A binder at this site had to cover a broad hydrophobic surface, spread over helices and loops, while accommodating the acidic and basic side chains beside it. The target was an archaeal protein containing a phosphotyrosine protein phosphatase I domain, and the binder was an antibody Fv. All structures and binding effects described here were computed, not measured.

Target sequence: MNILFVCKWNRFRSKVAEAIFNKINKNPRYKAQSCGFLPGLEISRDIIKAAKESGFPISKKQQGIDFKLLMWSDIIVIVADDIPKEMFERIHQINSKKVIFLGIKDVFGADTEKRKNTIKLIKENMEQLIGKI

Starting Fv: VH: DVQLQESGPSLVKPSQTLSLTCSVTGDSVMFFHFSWIRKFPGNRLEYMGYVLPFGITDYNPSLKSRISITRDTSKNQYYLDLNSVTTEDTATYYCANGYHVYWGQGTLVTVSA VL: DIVLTQSPATLSVTPGNSVSLSCRASQSIDYDLHWYQQKSHESPRLLIKAASTRESGIPSRFSGSGSGTDFTLSINSVETEDFGMYFCQQDKTLPYTFGGGTKLEIK

In silico complex, binder last:
């Protein structure tokens, strides 16, 4: 079972979702990756710090969504609120992939507390996701 | 290096279909999504629409059912068809990919009797 | 559709002076606002993404600020190569839209 976490930039929300999933998932048959709809914003030091201090360290590796990732995935989790749902609803209808939308807002600037609060929200959503699979 | 090049007619008569091709060359990059944008006389830019894998498209509502954006992955080419053109469709047409990081040079299309 | 209103339409400046260009959105687009430069006979060039992040290779005299509905592009110490058109663009909501542009010209 292959799960693809998607946000706009693959710098924060989807990176954290992947890291949390990998830490709390107990079933080795599930594999996770993350990507950005538009990879182009750097993963800043404050993002790395907030993730580490929250217990979910992330790597600096970034990737954009492509055909290979799309075909690899069985479940697509759109973590972000800033990706139009219409783009992915058609994929579900055509390829029978499961698409889940979380609607989580991005955090800009060096606001460590907002980032930690967002990480907590993502964690709650990952716990719910794992409970349903 | 990745290069995008628009090609097609520079003059189209009203009521005809405007057909353009964007050819992608260099680094063998296959783009996930691909866009057409046009610039009118007077410097107004309009996003026309995009195409994703599996023929998934989203079009600017202002173009309604007149527009078709397609792709041929074997040729790494992308196409724009705009039906029933009027003189108001006179513009420079650009192809672009990603969030418009790579742009073609643009091609001026004039719609005139 | 989200309307982006740019002002002024034309801005005349002597090289060496600094300028600010405004982009106002008809509804909140958070930080999903990008700035482009287009010189005569060239394709648009991405300058600033996500309101304030300079694209690679863009000179530090360009900076962006704002969020929600009000956004500013600042050019410190304008150089002769900076003259041309400047557009803002939003990608929060489909269809993506552009502002009407600001022409930066020599005074």
């Amino acid at each position: 079972m292959n799960i693809l976490f998607v946000c706009k930039w693959n710098r924060f929300r989807s990176k954290v979702a992947e890291a949390i999933f990998n830490k709390i998932n107990k079933n080795p048959r599930y594999k996770a990756q993350s990507c950005g709809f538009l990879p182009g914003l750097e993963i800043s030091r404050d993002i790395i710090k907030a993730a580490k201090e929250s217990g979910f360290p992330i790597s600096k590796k970034q990737q954009g969504i492509d055909f290979k990732l799309l075909m690899w995935s069985d479940i697509i989790v759109i973590v972000a609120d800033d990706i139009p749902k219409e783009m992915f609803e058609r994929i579900h209808q055509i390829n029978s992939k499961k698409v889940i939308f979380l609607g989580i807002k991005d955090v800009f600037g060096a606001d460590t507390e907002k980032r930690k609060n967002t990480i907590k929200l993502i964690k709650e959503n990952m716990e719910q996701l794992i409970g349903k699979i | 290096d990745v290069q995008l090049q628009e090609s097609g007619p520079s003059l189209v008569k009203p009521s005809q279909t405007l057909s353009l091709t964007c050819s992608v060359t260099g680094d063998s990059v296959m783009f996930f999504h691909f866009s057409w944008i046009r610039k009118f006389p007077g410097n107004r830019l309009e996003y026309m629409g995009y195409v994703l894998p599996f023929g998934i498209t989203d079009y600017n509502p202002s173009l309604k059912s007149r527009i078709s954006i397609t792709r041929d992955t074997s040729k790494n080419q992308y196409y724009l068809d705009l039906n029933s053109v009027t003189t108001e469709d006179t513009a420079t047409y650009y192809c672009a990919n990603g969030y418009h990081v790579y742009w073609g040079q643009g091609t001026l299309v004039t719609v005139s009797a | 559709d989200i309307v982006l209103t740019q002002s002024p339409a034309t801005l005349s400046v002597t090289p060496g002076n600094s300028v600010s260009l405004s982009c106002r959105a008809s509804q909140s687009i958070d930080y999903d606002l990008h700035w482009y430069q287009q010189k005569s006979h060239e394709s648009p060039r991405l300058l600033i993404k996500a309101a304030s992040t300079r694209e690679s290779g863009i000179p530090s005299r360009f900076s962006g600020s704002g969020s929600g509905t009000d956004f500013t592009l600042s050019i410190n110490s304008v150089e002769t190569e900076d003259f041309g058109m400047y557009f803002c663009q939003q990608d929060k909501t489909l269809p993506y839209t552009f502002g009407g542009g600001t022409k930066l010209e020599i005074k």

Numbering runs sequentially along each chain, without an antibody numbering scheme. Each design was built on and compared with the parent sequence, the best one up to that point.

Design 1 changed heavy-chain glycine 98, which grazed the target's Leu38, to leucine. In silico, affinity rose greatly, and this became the parent sequence. The leucine also only grazed Leu38, but contacts shifted elsewhere, with heavy-chain Phe32 reaching the target's Phe88 and light-chain Lys49 its Trp9. The benefit may have been indirect, through a better-seated loop.

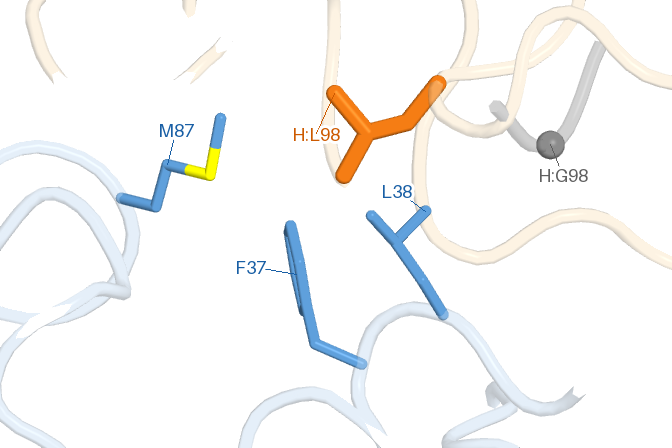
Heavy-chain glycine 98 to leucine near the target's Phe37, Leu38 and Met87, with old side chains gray, new ones orange and target residues blue. In every panel, a dashed line is a polar contact in that particular model; only those that persist from model to model count as bonds in the text.

Design 2 changed light-chain aspartate 32 to tyrosine. The aspartate formed a salt bridge with the target's Lys8 but lay near its like-charged Asp82. Weaker binding was computed. Tyrosine packed against Asp82 and hydrogen-bonded to it, but perhaps was too bulky to make up for the lost salt bridge.

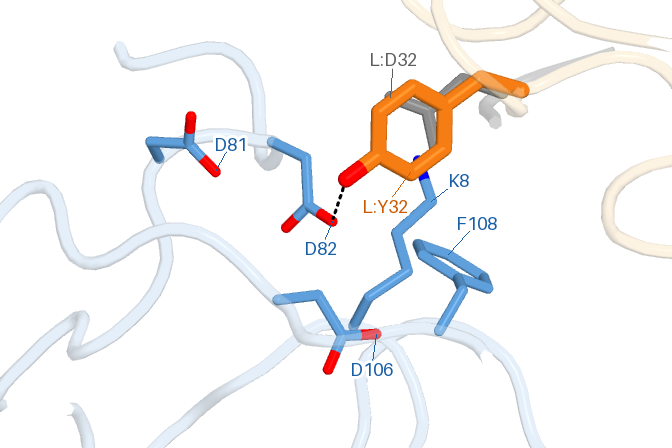
Light-chain aspartate 32 to tyrosine, with the target's Lys8, Asp81, Asp82, Asp106 and Phe108.

Design 3 changed heavy-chain leucine 98, lightly touching the target's Leu38, to tryptophan. As a binder, it was predicted to be far inferior to the parent sequence. The indole packed on Leu38, but light-chain Leu94 lost the target's Glu86 and light-chain Tyr96 lost its Met87, suggesting that the bulk displaced neighboring contacts.

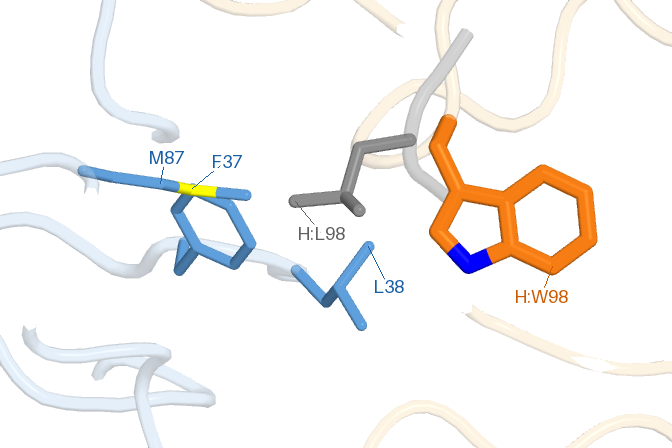
Heavy-chain leucine 98 to tryptophan, with the target's Phe37, Leu38 and Met87.

Design 4 combined heavy-chain tyrosine 50 to glutamine with light-chain aspartate 91 to serine and leucine 94 to tryptophan. On the target, the tyrosine had contacted Met87, the aspartate had paired with Lys8, and the leucine had covered Pro84 and Glu86. These mutations sharply lowered predicted affinity. No reliable binding arrangement emerged, so the new contacts and each mutation's share were unknown.

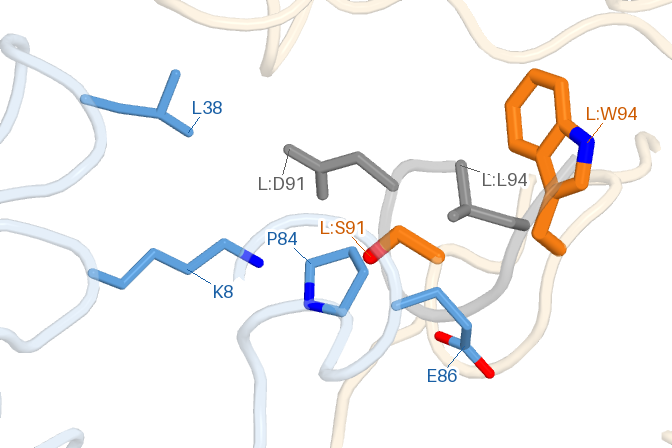
Light-chain leucine 94 to tryptophan and aspartate 91 to serine, with the target's Lys8, Leu38, Pro84 and Glu86.

Design 5 changed light-chain aspartate 32 to asparagine, serine 52 to isoleucine and glutamate 55 to asparagine. Only the aspartate, between the target's Lys8 and Asp82, had made steady contact. In silico, affinity rose, and all three were carried forward. Light-chain Asn32 hydrogen-bonded to Lys8, Ile52 brushed the target's Phe108, and Asn55 made no lasting contact. A compact amide plausibly relieved repulsion from Asp82, though its effect was not isolated.

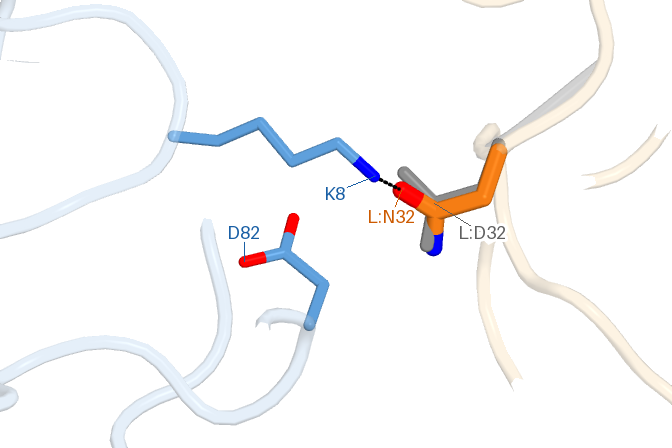
Light-chain aspartate 32 to asparagine, with the target's Lys8 and Asp82.

Design 6 changed light-chain lysine 92, which sat near the target's like-charged Lys105, to arginine. Tighter binding was computed, and the mutation was kept. Arginine formed a salt bridge with the target's Asp81, while light-chain Asn32 switched its hydrogen bond from Lys8 to Asp82. The guanidinium group probably reached an acidic partner more readily than lysine had.

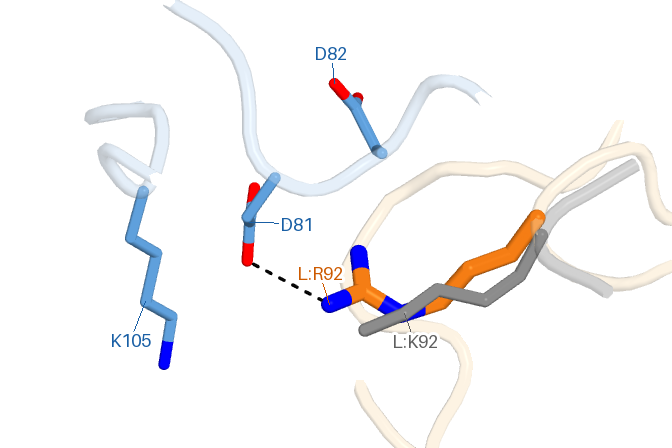
Light-chain lysine 92 to arginine, with the target's Asp81, Asp82 and Lys105.

Design 7 combined heavy-chain isoleucine 56 to phenylalanine and tyrosine 99 to tryptophan with light-chain tyrosine 31 to glycine. The old residues had packed, respectively, on the target's Arg90, Ile91 and Ile94; its Lys8, Phe37 and Leu38; and its Phe108. The result was presumably an inferior binder. The larger rings found no new partners, glycine hardly reached Phe108, and heavy-chain Phe54 traded the target's Leu70 and Asn95 for Ile94. Any of these could have contributed.

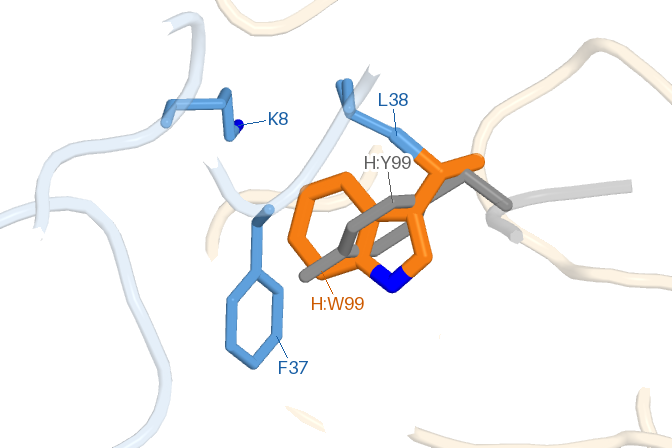
Heavy-chain tyrosine 99 to tryptophan, with the target's Lys8, Phe37 and Leu38.

Design 8 combined heavy-chain tyrosine 50 to asparagine with light-chain tyrosine 31 to phenylalanine and leucine 94 to proline. Their respective target partners had been Met87, Phe108, and Pro84 with Glu86. The mutations lowered predicted affinity. Phenylalanine retained Phe108, but proline kept only Pro84, asparagine scarcely reached Met87, and light-chain Tyr96 lost Met87. Thinner packing around that methionine was a plausible cause.

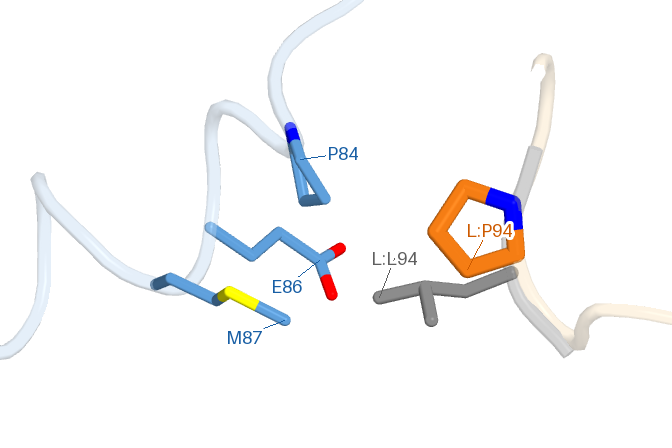
Light-chain leucine 94 to proline, with the target's Pro84, Glu86 and Met87.

Design 9 changed light-chain tyrosine 96, which lay against the target's Pro84 and Met87, to tryptophan. In silico, affinity was about unchanged, and the parent sequence stayed. Tryptophan gave up Pro84 but kept Met87, so another aromatic ring apparently served about as well.

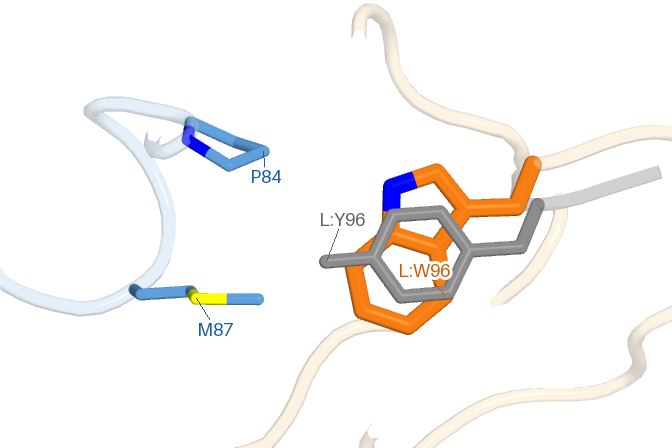
Light-chain tyrosine 96 to tryptophan, with the target's Pro84 and Met87.

Design 10 changed heavy-chain methionine 30, packed against the target's Phe67, to asparagine. Computed binding was essentially unaltered, and the mutation was not adopted. Asparagine contacted the target's Asp66 and made a backbone-to-backbone hydrogen bond with Phe67, perhaps offsetting the lost hydrophobic contact.

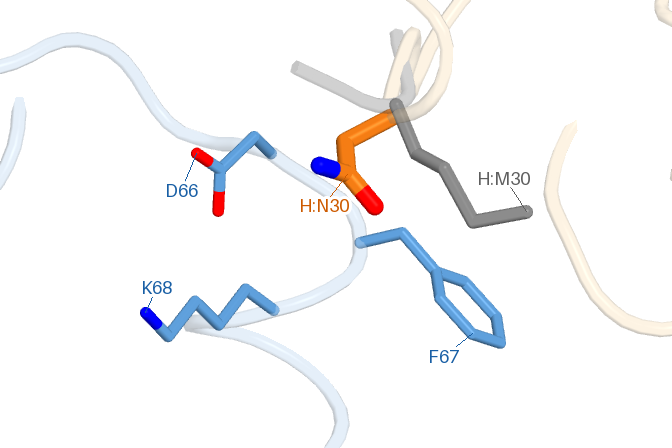
Heavy-chain methionine 30 to asparagine, with the target's Asp66, Phe67 and Lys68.

Design 11 combined heavy-chain proline 53 to asparagine with light-chain tyrosine 31 to glutamate and tyrosine 96 to phenylalanine. These had touched, respectively, the target's Phe67 and Leu70; its Phe108; and its Pro84 and Met87. The binder was predicted to fall short of the parent sequence. Asparagine lost Leu70, while the other two kept their partners. Polar groups against hydrophobic surface may have been costly, but no mutation was tested alone.

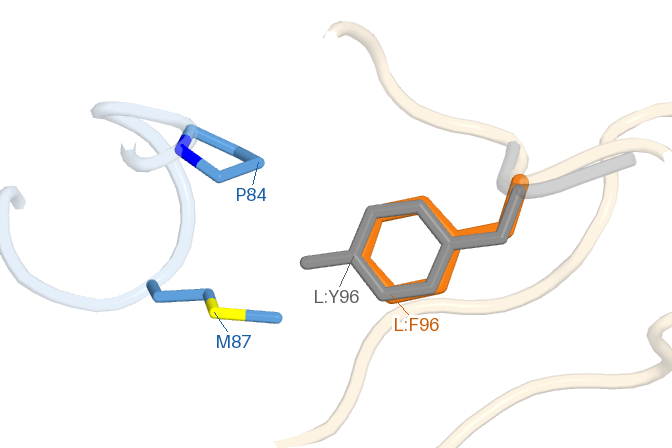
Light-chain tyrosine 96 to phenylalanine, with the target's Pro84 and Met87.

Design 12 changed light-chain lysine 49 to histidine. This framework lysine packed on the target's Gly40 and Leu41 and hydrogen-bonded to the Gly40 backbone. The mutation greatly lowered predicted affinity. Histidine kept only Leu41, probably because its shorter, stiffer side chain could not reach that backbone.

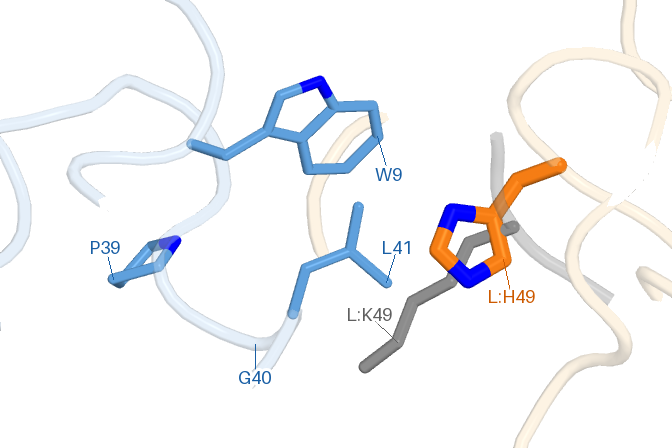
Light-chain lysine 49 to histidine, with the target's Trp9, Pro39, Gly40 and Leu41.

Design 13 combined heavy-chain valine 29 to threonine and leucine 98 to isoleucine with light-chain tyrosine 31 to glutamine. On the target, valine had grazed Asp66, leucine had skimmed Phe37, Leu38 and Ile65, and tyrosine had packed on Phe108. In silico, affinity fell. Threonine and glutamine kept their partners, while isoleucine brushed only Leu38. Its branching near the backbone may have fitted poorly, though the contacts did not single out a cause.

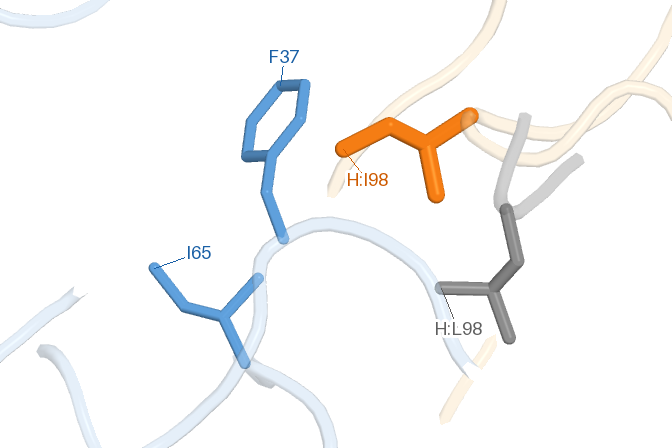
Heavy-chain leucine 98 to isoleucine, with the target's Phe37 and Ile65.

Design 14 changed heavy-chain methionine 30 to threonine, phenylalanine 54 to threonine and leucine 98 to asparagine. On the target, methionine had contacted Phe67, phenylalanine had covered Leu70, Met71 and Asn95, and leucine had skimmed Phe37, Leu38 and Ile65. Weaker binding was computed. Both threonines made only glancing contact, and asparagine packed on the target's Pro39. Losing the ring over the helical patch was one likely contributor.

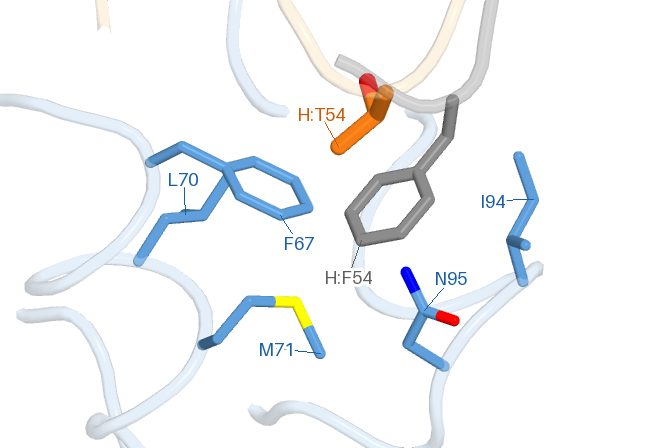
Heavy-chain phenylalanine 54 to threonine, with the target's Phe67, Leu70, Met71, Ile94 and Asn95.

Design 15 changed light-chain tyrosine 96, resting on the target's Pro84 and Met87, to threonine. This presumably made the binder inferior to the parent sequence. Threonine held no steady contact. Since tryptophan had been tolerated, the position seemed to need a side chain large enough to reach Met87.

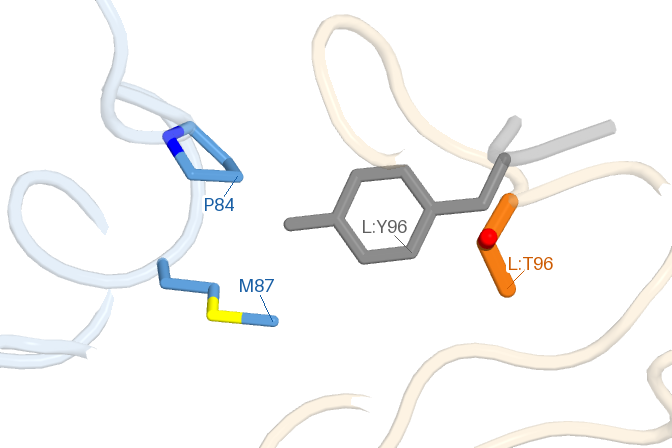
Light-chain tyrosine 96 to threonine, with the target's Pro84 and Met87.

Design 16 changed light-chain arginine 92, the salt-bridge partner of the target's Asp81, to glutamate. The mutation lowered predicted affinity steeply. Glutamate merely brushed the target's Asp82 and Pro84, and light-chain Asn32 switched back from Asp82 to Lys8. The reversal removed the salt bridge and probably added repulsion from the acidic loop.

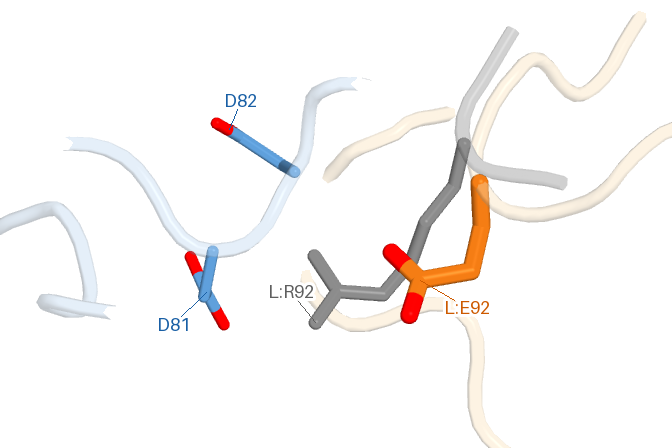
Light-chain arginine 92 to glutamate, with the target's Asp81 and Asp82.

Design 17 changed heavy-chain methionine 30 to threonine, histidine 33 to glycine and tyrosine 99 to glycine. On the target, methionine had contacted Phe67, histidine had grazed Met87, and tyrosine had packed on Lys8, Phe37 and Leu38. In silico, affinity rose, and all three were kept. The new residues made little or no contact, but heavy-chain Leu98 now packed on Phe37 and Met87. Removing bulk nearby may have let it settle, although no single mutation could be credited.

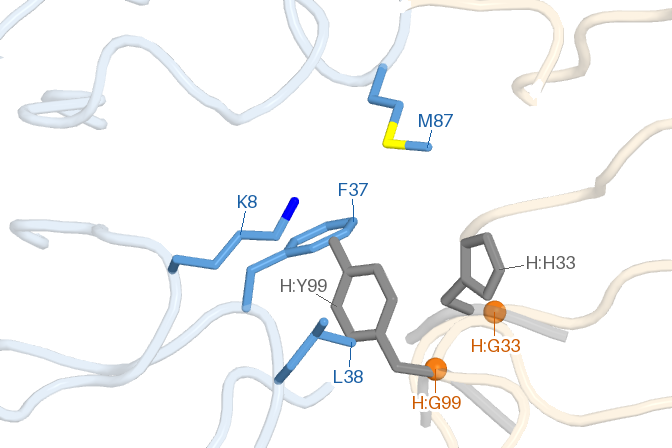
Heavy-chain tyrosine 99 to glycine and histidine 33 to glycine, with the target's Lys8, Phe37, Leu38 and Met87.

Design 17 was the best overall, with a confidently modelled interface and far better predicted binding than the start. It carried heavy-chain Thr30, Gly33, Leu98 and Gly99, and light-chain Asn32, Ile52, Asn55 and Arg92.

Final Fv: VH: DVQLQESGPSLVKPSQTLSLTCSVTGDSVTFFGFSWIRKFPGNRLEYMGYVLPFGITDYNPSLKSRISITRDTSKNQYYLDLNSVTTEDTATYYCANLGHVYWGQGTLVTVSA VL: DIVLTQSPATLSVTPGNSVSLSCRASQSIDYNLHWYQQKSHESPRLLIKAAITRNSGIPSRFSGSGSGTDFTLSINSVETEDFGMYFCQQDRTLPYTFGGGTKLEIK

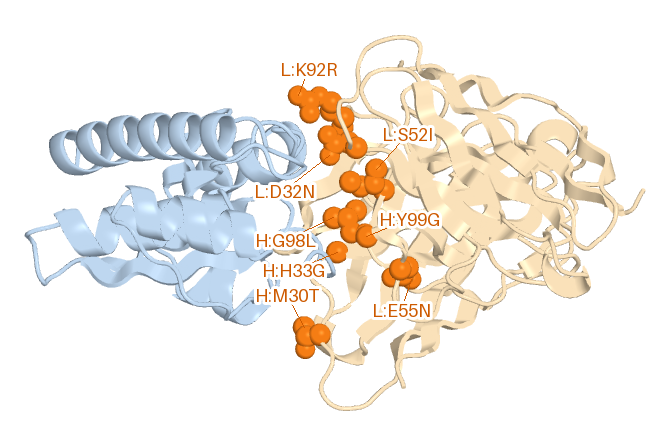
The whole final complex, with the target pale blue, the binder pale orange and side chains differing from the start as orange spheres.

The predictions favored hydrophobic side chains of well-matched size over the target's nonpolar surface. Around its Phe37 and Met87, that meant heavy-chain Leu98, possibly helped by small neighbors, and an aromatic at light-chain 96. Heavy-chain Phe32, Tyr50 and Leu52 also packed there. Heavy-chain Pro53, Phe54 and Ile56 covered the target's helices around Phe67, Leu70 and Ile94, while light-chain Tyr31 met its Phe108 and Leu94 its Pro84. These were either never varied or varied only alongside other mutations, so their individual importance was less certain.

At the polar sites, the predictions favored light-chain Arg92 opposite the target's Asp81 and light-chain Lys49 reaching its Gly40 backbone. The best design also had a compact amide at light-chain 32 beside the target's Asp82, and retained light-chain Asp91 against its Lys8. The predictions disfavored tryptophan at heavy-chain 98 and, in the light chain, tyrosine at 32, histidine at 49, an acid at 92 and a small side chain at 96.